# Edits to a minibinder against Planktothrix GvpK

The target is GvpK from Planktothrix, or possibly one domain of it.

Target sequence: MGNGLYLYGILPTNRVRPLALHGLDKQPIQTHPVDEFSFLYSETQQERYLASRRNLLGHEDVLEKVMQHGYRSVLPLQFGLIVKIGIMSKHN

Starting design, a 77-residue minibinder: MLSTFAKTILELLKALAKEFGISIEDIIKLLEAIIEAIEKWEKNNPGDPEQKKKYKKLKQAVQEALAEIKKEAKENQ

Predicted complex (target, then binder):
Amino acid sequence: MGNGLYLYGILPTNRVRPLALHGLDKQPIQTHPVDEFSFLYSETQQERYLASRRNLLGHEDVLEKVMQHGYRSVLPLQFGLIVKIGIMSKHN
Amino acid sequence: MLSTFAKTILELLKALAKEFGISIEDIIKLLEAIIEAIEKWEKNNPGDPEQKKKYKKLKQAVQEALAEIKKEAKENQ
């Protein structure tokens, strides 16, 4: 069960197509629009991620692949940023 | 006085906090992380004026929202 959101970055567009990417713990990468921007995140059951090589590379890999999908100007957020949240509705 | 964009951010975050139970501490942490990321971007990308304007607008709105949330959290202790 998802206990929070792991945040990867911010995109300077509110029009992001589905990315079909997976990040830490093989969680699907999602976006949420706010005004002219979109938050790039995944669900997580972890309260924290250790700054191991695997986790750091996994975080950076998501950002690199998002740019390769045409979102050149991703604003990267720091590693390990988690907010606890439950999503009530997916698309409504 | 908060700008319109800062009000939009604050209203969205408050709605998410109310509906989904996000802690005020996590909201503060998120807003601070956004400011730091924009400042790092600004140092590394001096040649992109269109994007610089967008991130400057975002940074200012986030700074205003952060100040308001910290003020509200202090008053509710």

All structures and binding effects described here are computed predictions, and none has been measured.

## Design 1: E19D and I22V

The expectation is that E19D and I22V together leave binding unchanged. Binder position 19, in helix 1, makes no lasting contact with the target as either acid. In the following loop, I22 only grazes target K84, whereas the shorter V22 rests against target V83. This small shift brings no evident gain, and the starting design remains the incumbent, the best design so far.

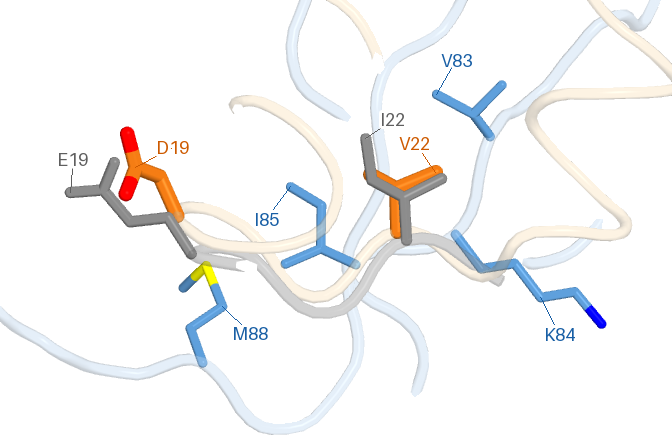
I22V and E19D near target V83, K84 and I85, with old side chains in gray, new ones in orange and target residues in blue. These views use one predicted model apiece and draw its polar contacts as dashes; the text follows the consensus of the predictions, so the two can differ.

## Design 2: F20Y

With F20Y, the modelled complex appears as stable as the incumbent. Both aromatic residues pack from helix 1 onto target I85, and Y20 also forms a hydrogen bond with target G86. That bond joins the two backbones and does not involve the added hydroxyl, so tyrosine seems to offer little that phenylalanine lacks. The edit is not retained.

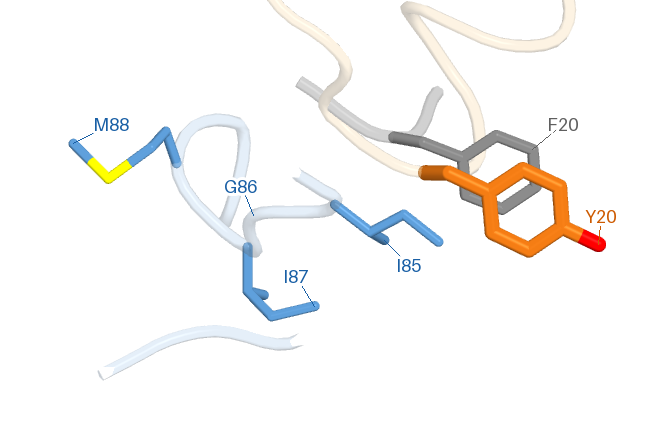
F20Y beside target I85, G86, I87 and M88.

## Design 3: A37F and L58V

The sequence containing A37F and L58V is predicted to bind more loosely than the incumbent. Originally, binder A37 in helix 2 touches target L75, and binder L58 in helix 3 lies against target F37. The variant cannot be placed reliably on the target. Phenylalanine may crowd a spot fitted to a methyl group, or valine may fall short of the target's ring. Both edits are dropped.

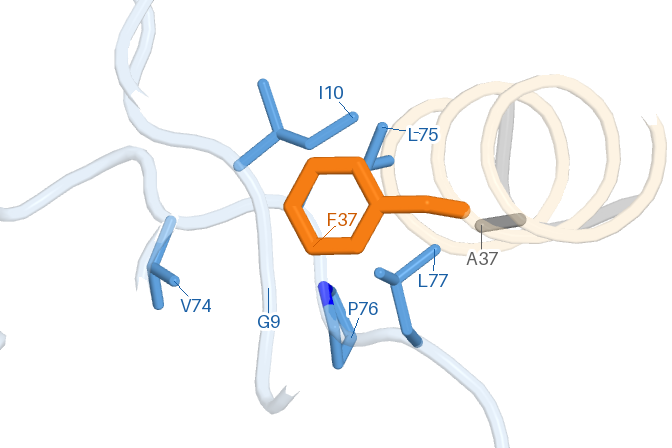
A37F near target I10, L75, P76 and L77, with the variant overlaid on the earlier design's pose.

## Design 4: I22V

On its own, I22V is expected to make no difference to binding. As in design 1, the binder loop exchanges a glancing contact with target K84 for packing on target V83. Valine preserves the branched, nonpolar character of isoleucine, and in this sequence the two appear interchangeable. The incumbent stays.

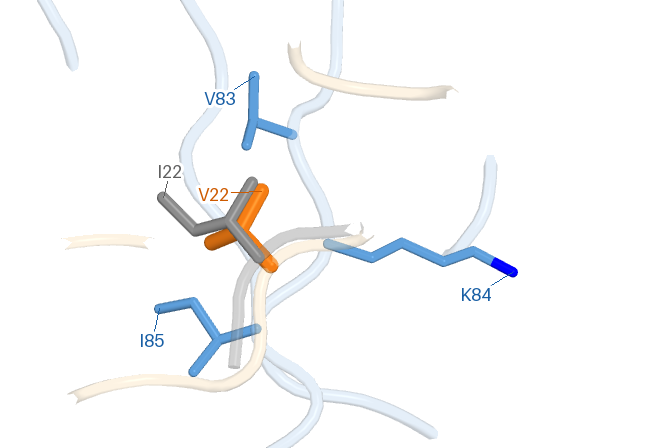
I22V beside target V83, K84 and I85.

## Design 5: A33I and I38F

Carrying A33I and I38F, the complex is computed to be less stable than the incumbent. Both positions lie in helix 2, where A33 meets target L81 and I38 meets target L75. No dependable binding geometry emerges for the variant. The larger side chains may hold the helix away from these loop leucines, although their separate effects are unknown. Neither edit is kept.

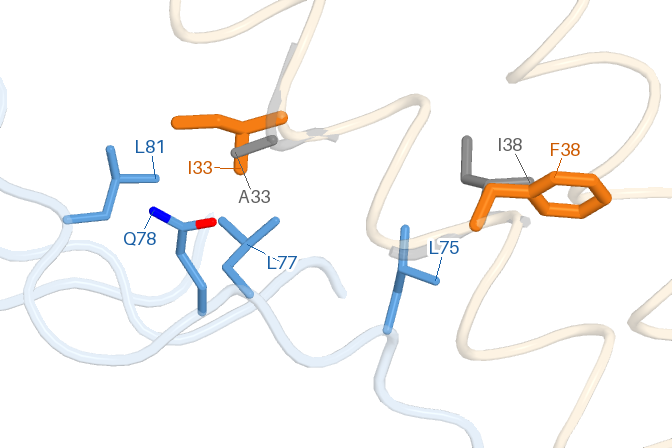
A33I and I38F near target L75, L77, Q78 and L81.

## Design 6: A37L

The prediction is that A37L weakens binding. Alanine lets binder helix 2 pack on target L75, but with leucine the binder's placement becomes uncertain. This single edit points to a lack of room at position 37, which would also fit the result with phenylalanine in design 3. A more hydrophobic side chain is of little use if it cannot be accommodated, and A37 stays.

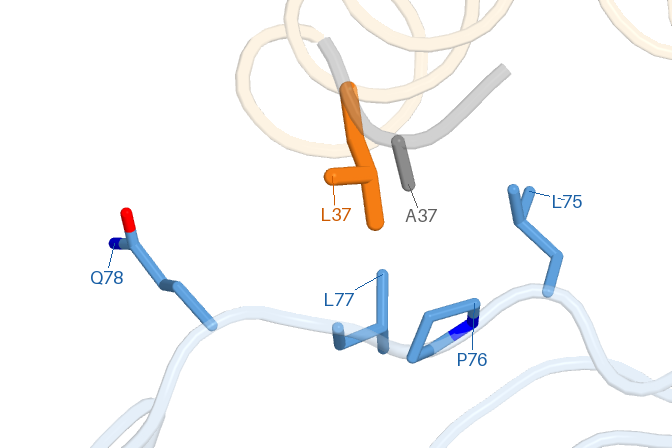
A37L beside target L75, P76, L77 and Q78.

## Design 7: F20L and I34E

With F20L and I34E, the predicted complex appears less stable than the incumbent. Binder F20 had packed on target I85, and binder I34, in helix 2, on the target strand residues I10 and F39. The variant has no well-defined pose. Leucine keeps position 20 nonpolar, whereas glutamate brings a charge to a hydrophobic patch, making I34E the likelier cause, though it is not tested alone. The pair is discarded.

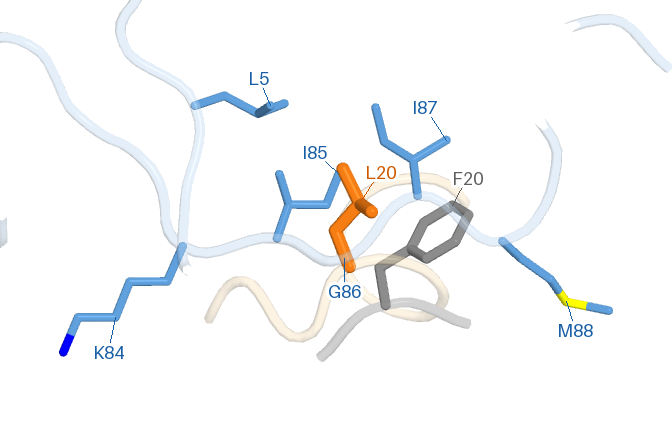
F20L near target K84, I85, G86 and M88, with the variant superimposed on the earlier design's pose.

## Design 8: F20L and Q51Y

The sequence containing F20L and Q51Y is predicted to bind much more tightly than the incumbent. Binder L20 preserves the packing on target I85 and adds a backbone hydrogen bond with target G86. In helix 3, Y51 meets target P12 and S73, as glutamine did, but offers a broad ring of the kind that often packs well on proline.

Either edit could supply the gain, although the same backbone bond brought no benefit in design 2. The result also strengthens the suspicion against I34E. Both edits are carried forward in the new incumbent.

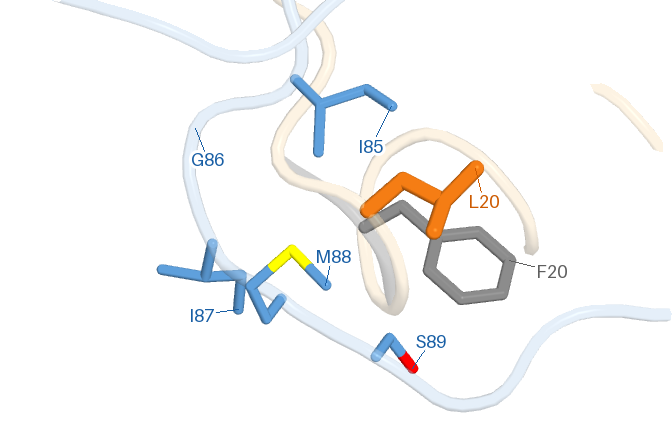
F20L beside target I85, G86, I87 and M88.

## Design 9: D26E and A37L

D26E and A37L together are expected to weaken binding greatly. In the incumbent's helix 2, D26 packs on target V83 and hydrogen-bonds to the backbone of target K84, while A37 touches target L75. The variant finds no convincing position on the target. A longer acid might misplace the hydrogen bond, but A37L was already unfavorable alone, so the role of D26E is unresolved. Neither is adopted.

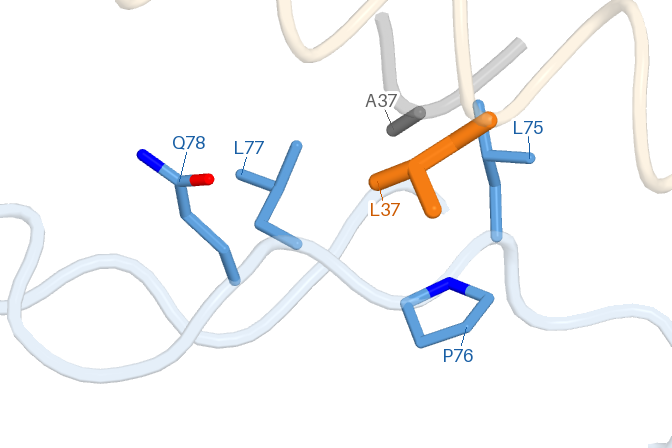
A37L next to target L75, P76, L77 and Q78.

## Design 10: Y51F and Y55F

Carrying Y51F and Y55F, the modelled complex is about as stable as the incumbent. Each edit removes a hydroxyl from helix 3. Binder F51 still packs on target P12 and S73 and also reaches R72. Binder F55 keeps its contacts with target P12, F37 and L75 but loses the hydrogen bond to the S73 backbone. The rings therefore seem to matter more than the hydroxyls, unless opposing effects cancel. The tyrosines remain.

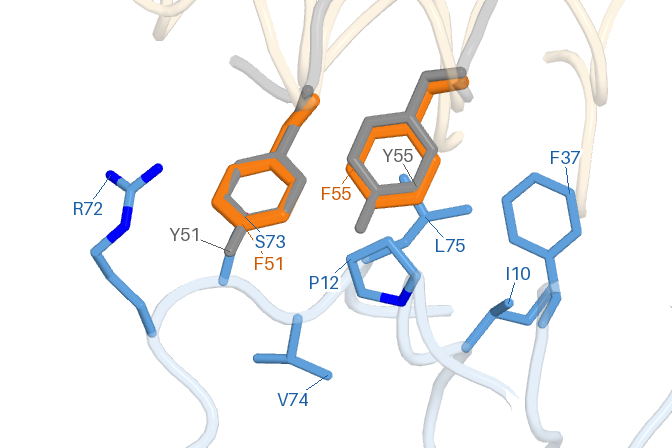
Y55F and Y51F among target P12, F37, R72, S73 and L75.

## Design 11: I22V

The sequence containing I22V, now alongside L20 and Y51, is predicted to bind more tightly than the incumbent. Here binder I22 packs on target V83, while V22 only brushes target V83 and K84. These lighter contacts do not explain the gain. Since the edit was neutral in the starting sequence, its effect may depend on context, perhaps on the nearby L20. This design becomes the incumbent.

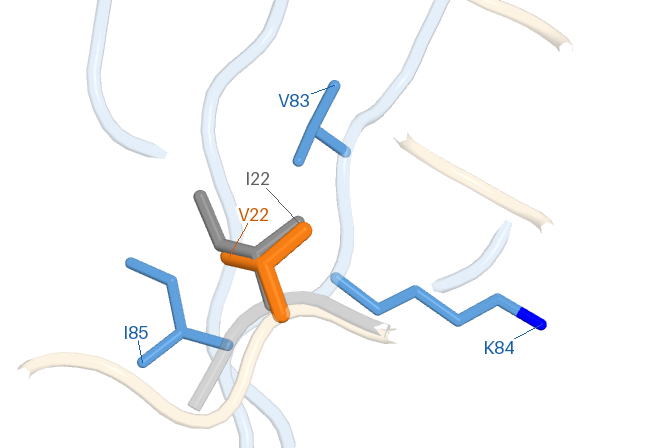
I22V next to target V83, K84 and I85.

## Design 12: T4R

The expectation is that T4R leaves binding much as it was. Neither threonine nor arginine engages the target steadily from this position early in helix 1, so the added charge has no evident partner. Elsewhere, the salt bridge from binder K57 to target E36 disappears without apparent cost, suggesting that it contributes little. The edit is set aside.

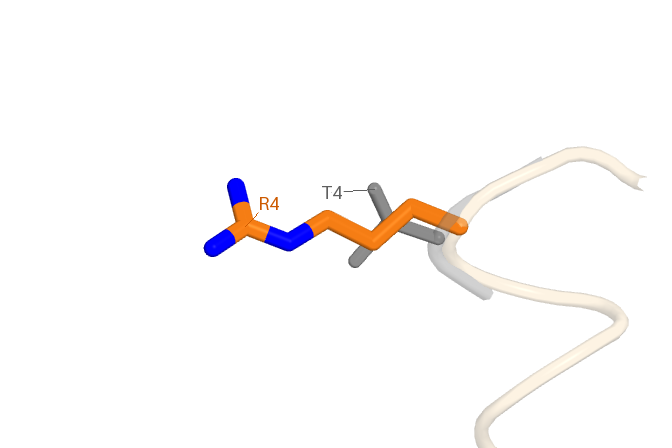
T4R, with no target residue near enough to be drawn.

## Design 13: I38G and E50Y

With I38G and E50Y, the computed complex appears less stable than the incumbent. Binder I38 packs on target L75, which G38 scarcely reaches. Position 50, in helix 3, has no sustained target contact before or after. Lost packing and glycine's tendency to loosen a helix are plausible causes, though the edits are not separated. A backbone hydrogen bond gained between binder G21 and target G86 does not compensate, and the incumbent stands.

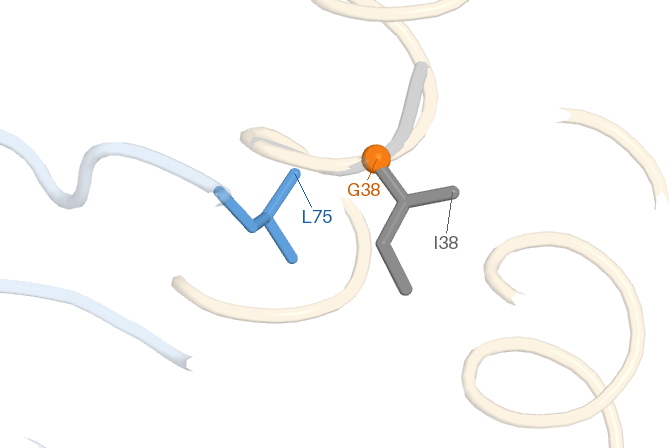
I38G beside target L75.

## Design 14: L20R

The sequence containing L20R is predicted to bind far more loosely than the incumbent. Binder L20 packs on target I85 and shares a backbone hydrogen bond with target G86, whereas R20 holds no stable contact. Binder K29 also loses its packing on target L81, so the disturbance extends to helix 2. Phenylalanine, tyrosine and leucine can all lie against I85, suggesting that this site needs a hydrophobic surface and tolerates charge poorly. L20 stays.

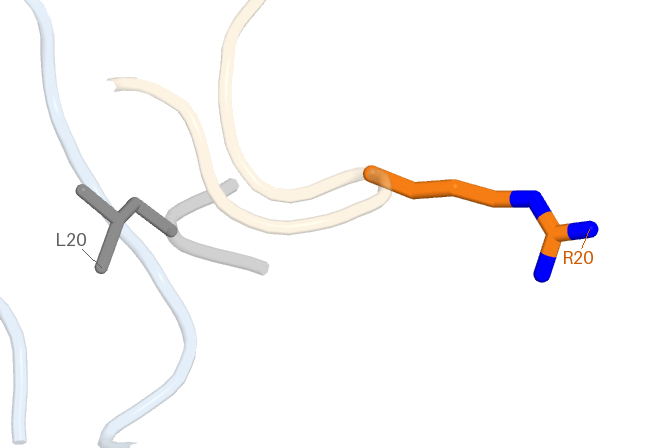
L20R, with the old binder overlaid on the new pose and no target residue close enough to be drawn.

## Design 15: L30Q and A33G

The prediction is that L30Q and A33G sharply weaken binding. In the incumbent, L30 packs on the target strand residues L7 and V83, and A33 on target L81. The variant's arrangement on the target is left undetermined. Glutamine puts a polar amide against nonpolar side chains, while glycine removes a packing methyl group and may destabilize helix 2. Either could account for the loss, and both are rejected.

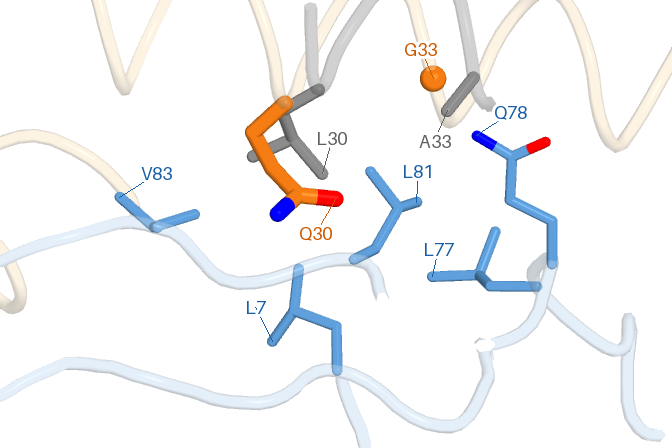
L30Q and A33G near target L7, L77, L81 and V83.

## Design 16: T8K and E64Q

Carrying T8K and E64Q, the modelled complex appears more stable than the incumbent. In helix 1, T8 only skims target V34, but the longer K8 packs on target D35 and forms a salt bridge with it. Binder L12 also gains packing on target H32 and F39. Position 64, in helix 3, makes no persistent target contact in either form. A better-seated helix 1 is the likeliest explanation, although removing the charge at 64 could help indirectly. Both edits enter the incumbent.

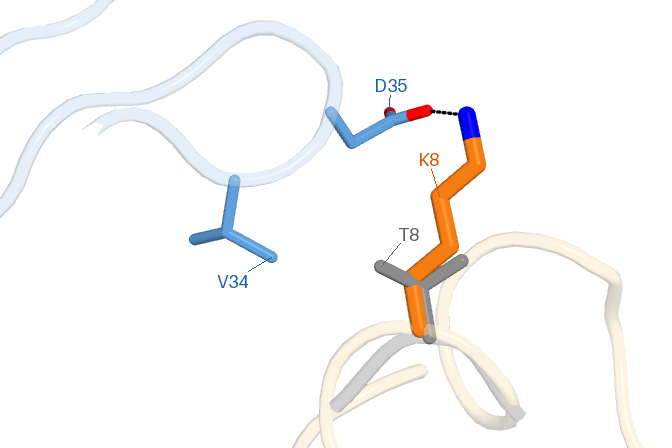
T8K beside target V34 and D35.

## Design 17: F5L

The sequence containing F5L is predicted to bind more tightly than the incumbent. Binder L5, in helix 1, packs on target D35 and F37, just as phenylalanine did, so the contacts alone do not account for the improvement. The smaller, more flexible leucine may simply fit this spot more easily. The edit is carried forward.

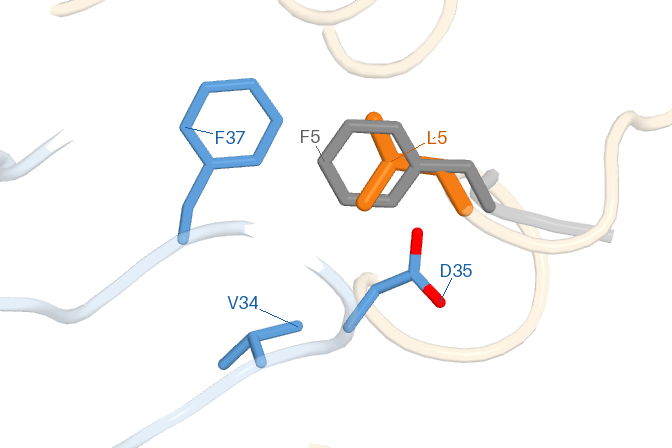
F5L near target V34, D35 and F37.

## Design 18: E11A and L12F

E11A and L12F together are expected to leave binding unchanged. Position 11 of helix 1 has no regular target contact as glutamate or alanine. Binder F12 keeps leucine's contacts with target H32 and F39 and adds V34, while binder K54 loses its packing on target F37. There appears to be room for a ring at position 12, but no net benefit. The incumbent is retained.

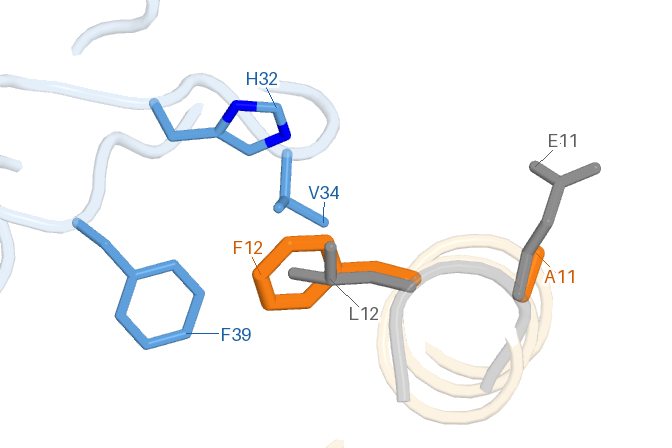
L12F and E11A, shown with target H32, V34 and F39.

## Design 19: K54R

With K54R, the predicted complex appears as stable as the incumbent. Both residues hydrogen-bond from helix 3 to the backbone of target P12. Arginine trades packing on target F37 for packing on P12 and adds a salt bridge with target E36. The trade may be even, or the bridge may be worth little, as the one to E36 seemed to be in design 12. K54 stays.

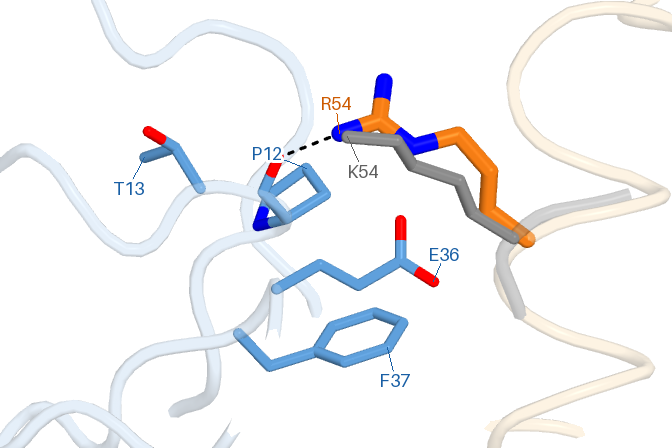
K54R among target P12, T13, E36 and F37.

## The overall best design

The best is design 17, which carries F5L, T8K, F20L, I22V, Q51Y and E64Q. It is predicted to bind far better than the starting design, and its interface is modelled with confidence.

Final sequence: MLSTLAKKILELLKALAKELGVSIEDIIKLLEAIIEAIEKWEKNNPGDPEYKKKYKKLKQAVQQALAEIKKEAKENQ

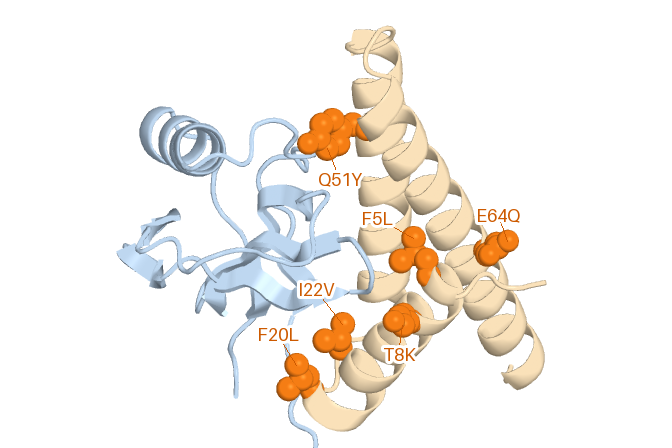
The whole final complex, with the target in pale blue, the binder in pale orange and side chains that differ from the start as orange spheres.

## What GvpK wants from a binder

The predictions favor a close-fitting, mostly nonpolar face on binder helix 2. L30 covers target V83, I34 covers target I10 and F39, A33 meets target L81, and A37, I38 and W41 gather around target L75. D26 adds a hydrogen bond to the target's K84 backbone. Position 37 is best kept small. Designs with a polar or charged residue at 30 or 34, or with glycine or extra bulk at 33 or 38, also fare worse, though each of those edits came paired with another.

In binder helix 1, the predictions favor leucine at 5 against target D35 and F37, lysine at 8 paired with target D35, and leucine or phenylalanine at 12 against target H32 and F39. Position 20 calls for a hydrophobic side chain on target I85, and arginine there is strongly disfavored. Binder L20 and G21 both make backbone hydrogen bonds with target G86, and valine is preferred at 22 once L20 and Y51 are present.

In binder helix 3, the predictions favor aromatic rings at 51 and 55 around target P12, with tyrosine and phenylalanine performing alike. L58 packs on target I10 and F37, and either lysine or arginine at 54 can bond to the target's P12 backbone. Extra salt bridges to target E36, or edits at binder positions 4, 11 and 19, show little predicted benefit. Overall, the predictions favor side chains sized to fit, with charges placed opposite a partner and kept off the hydrophobic patches.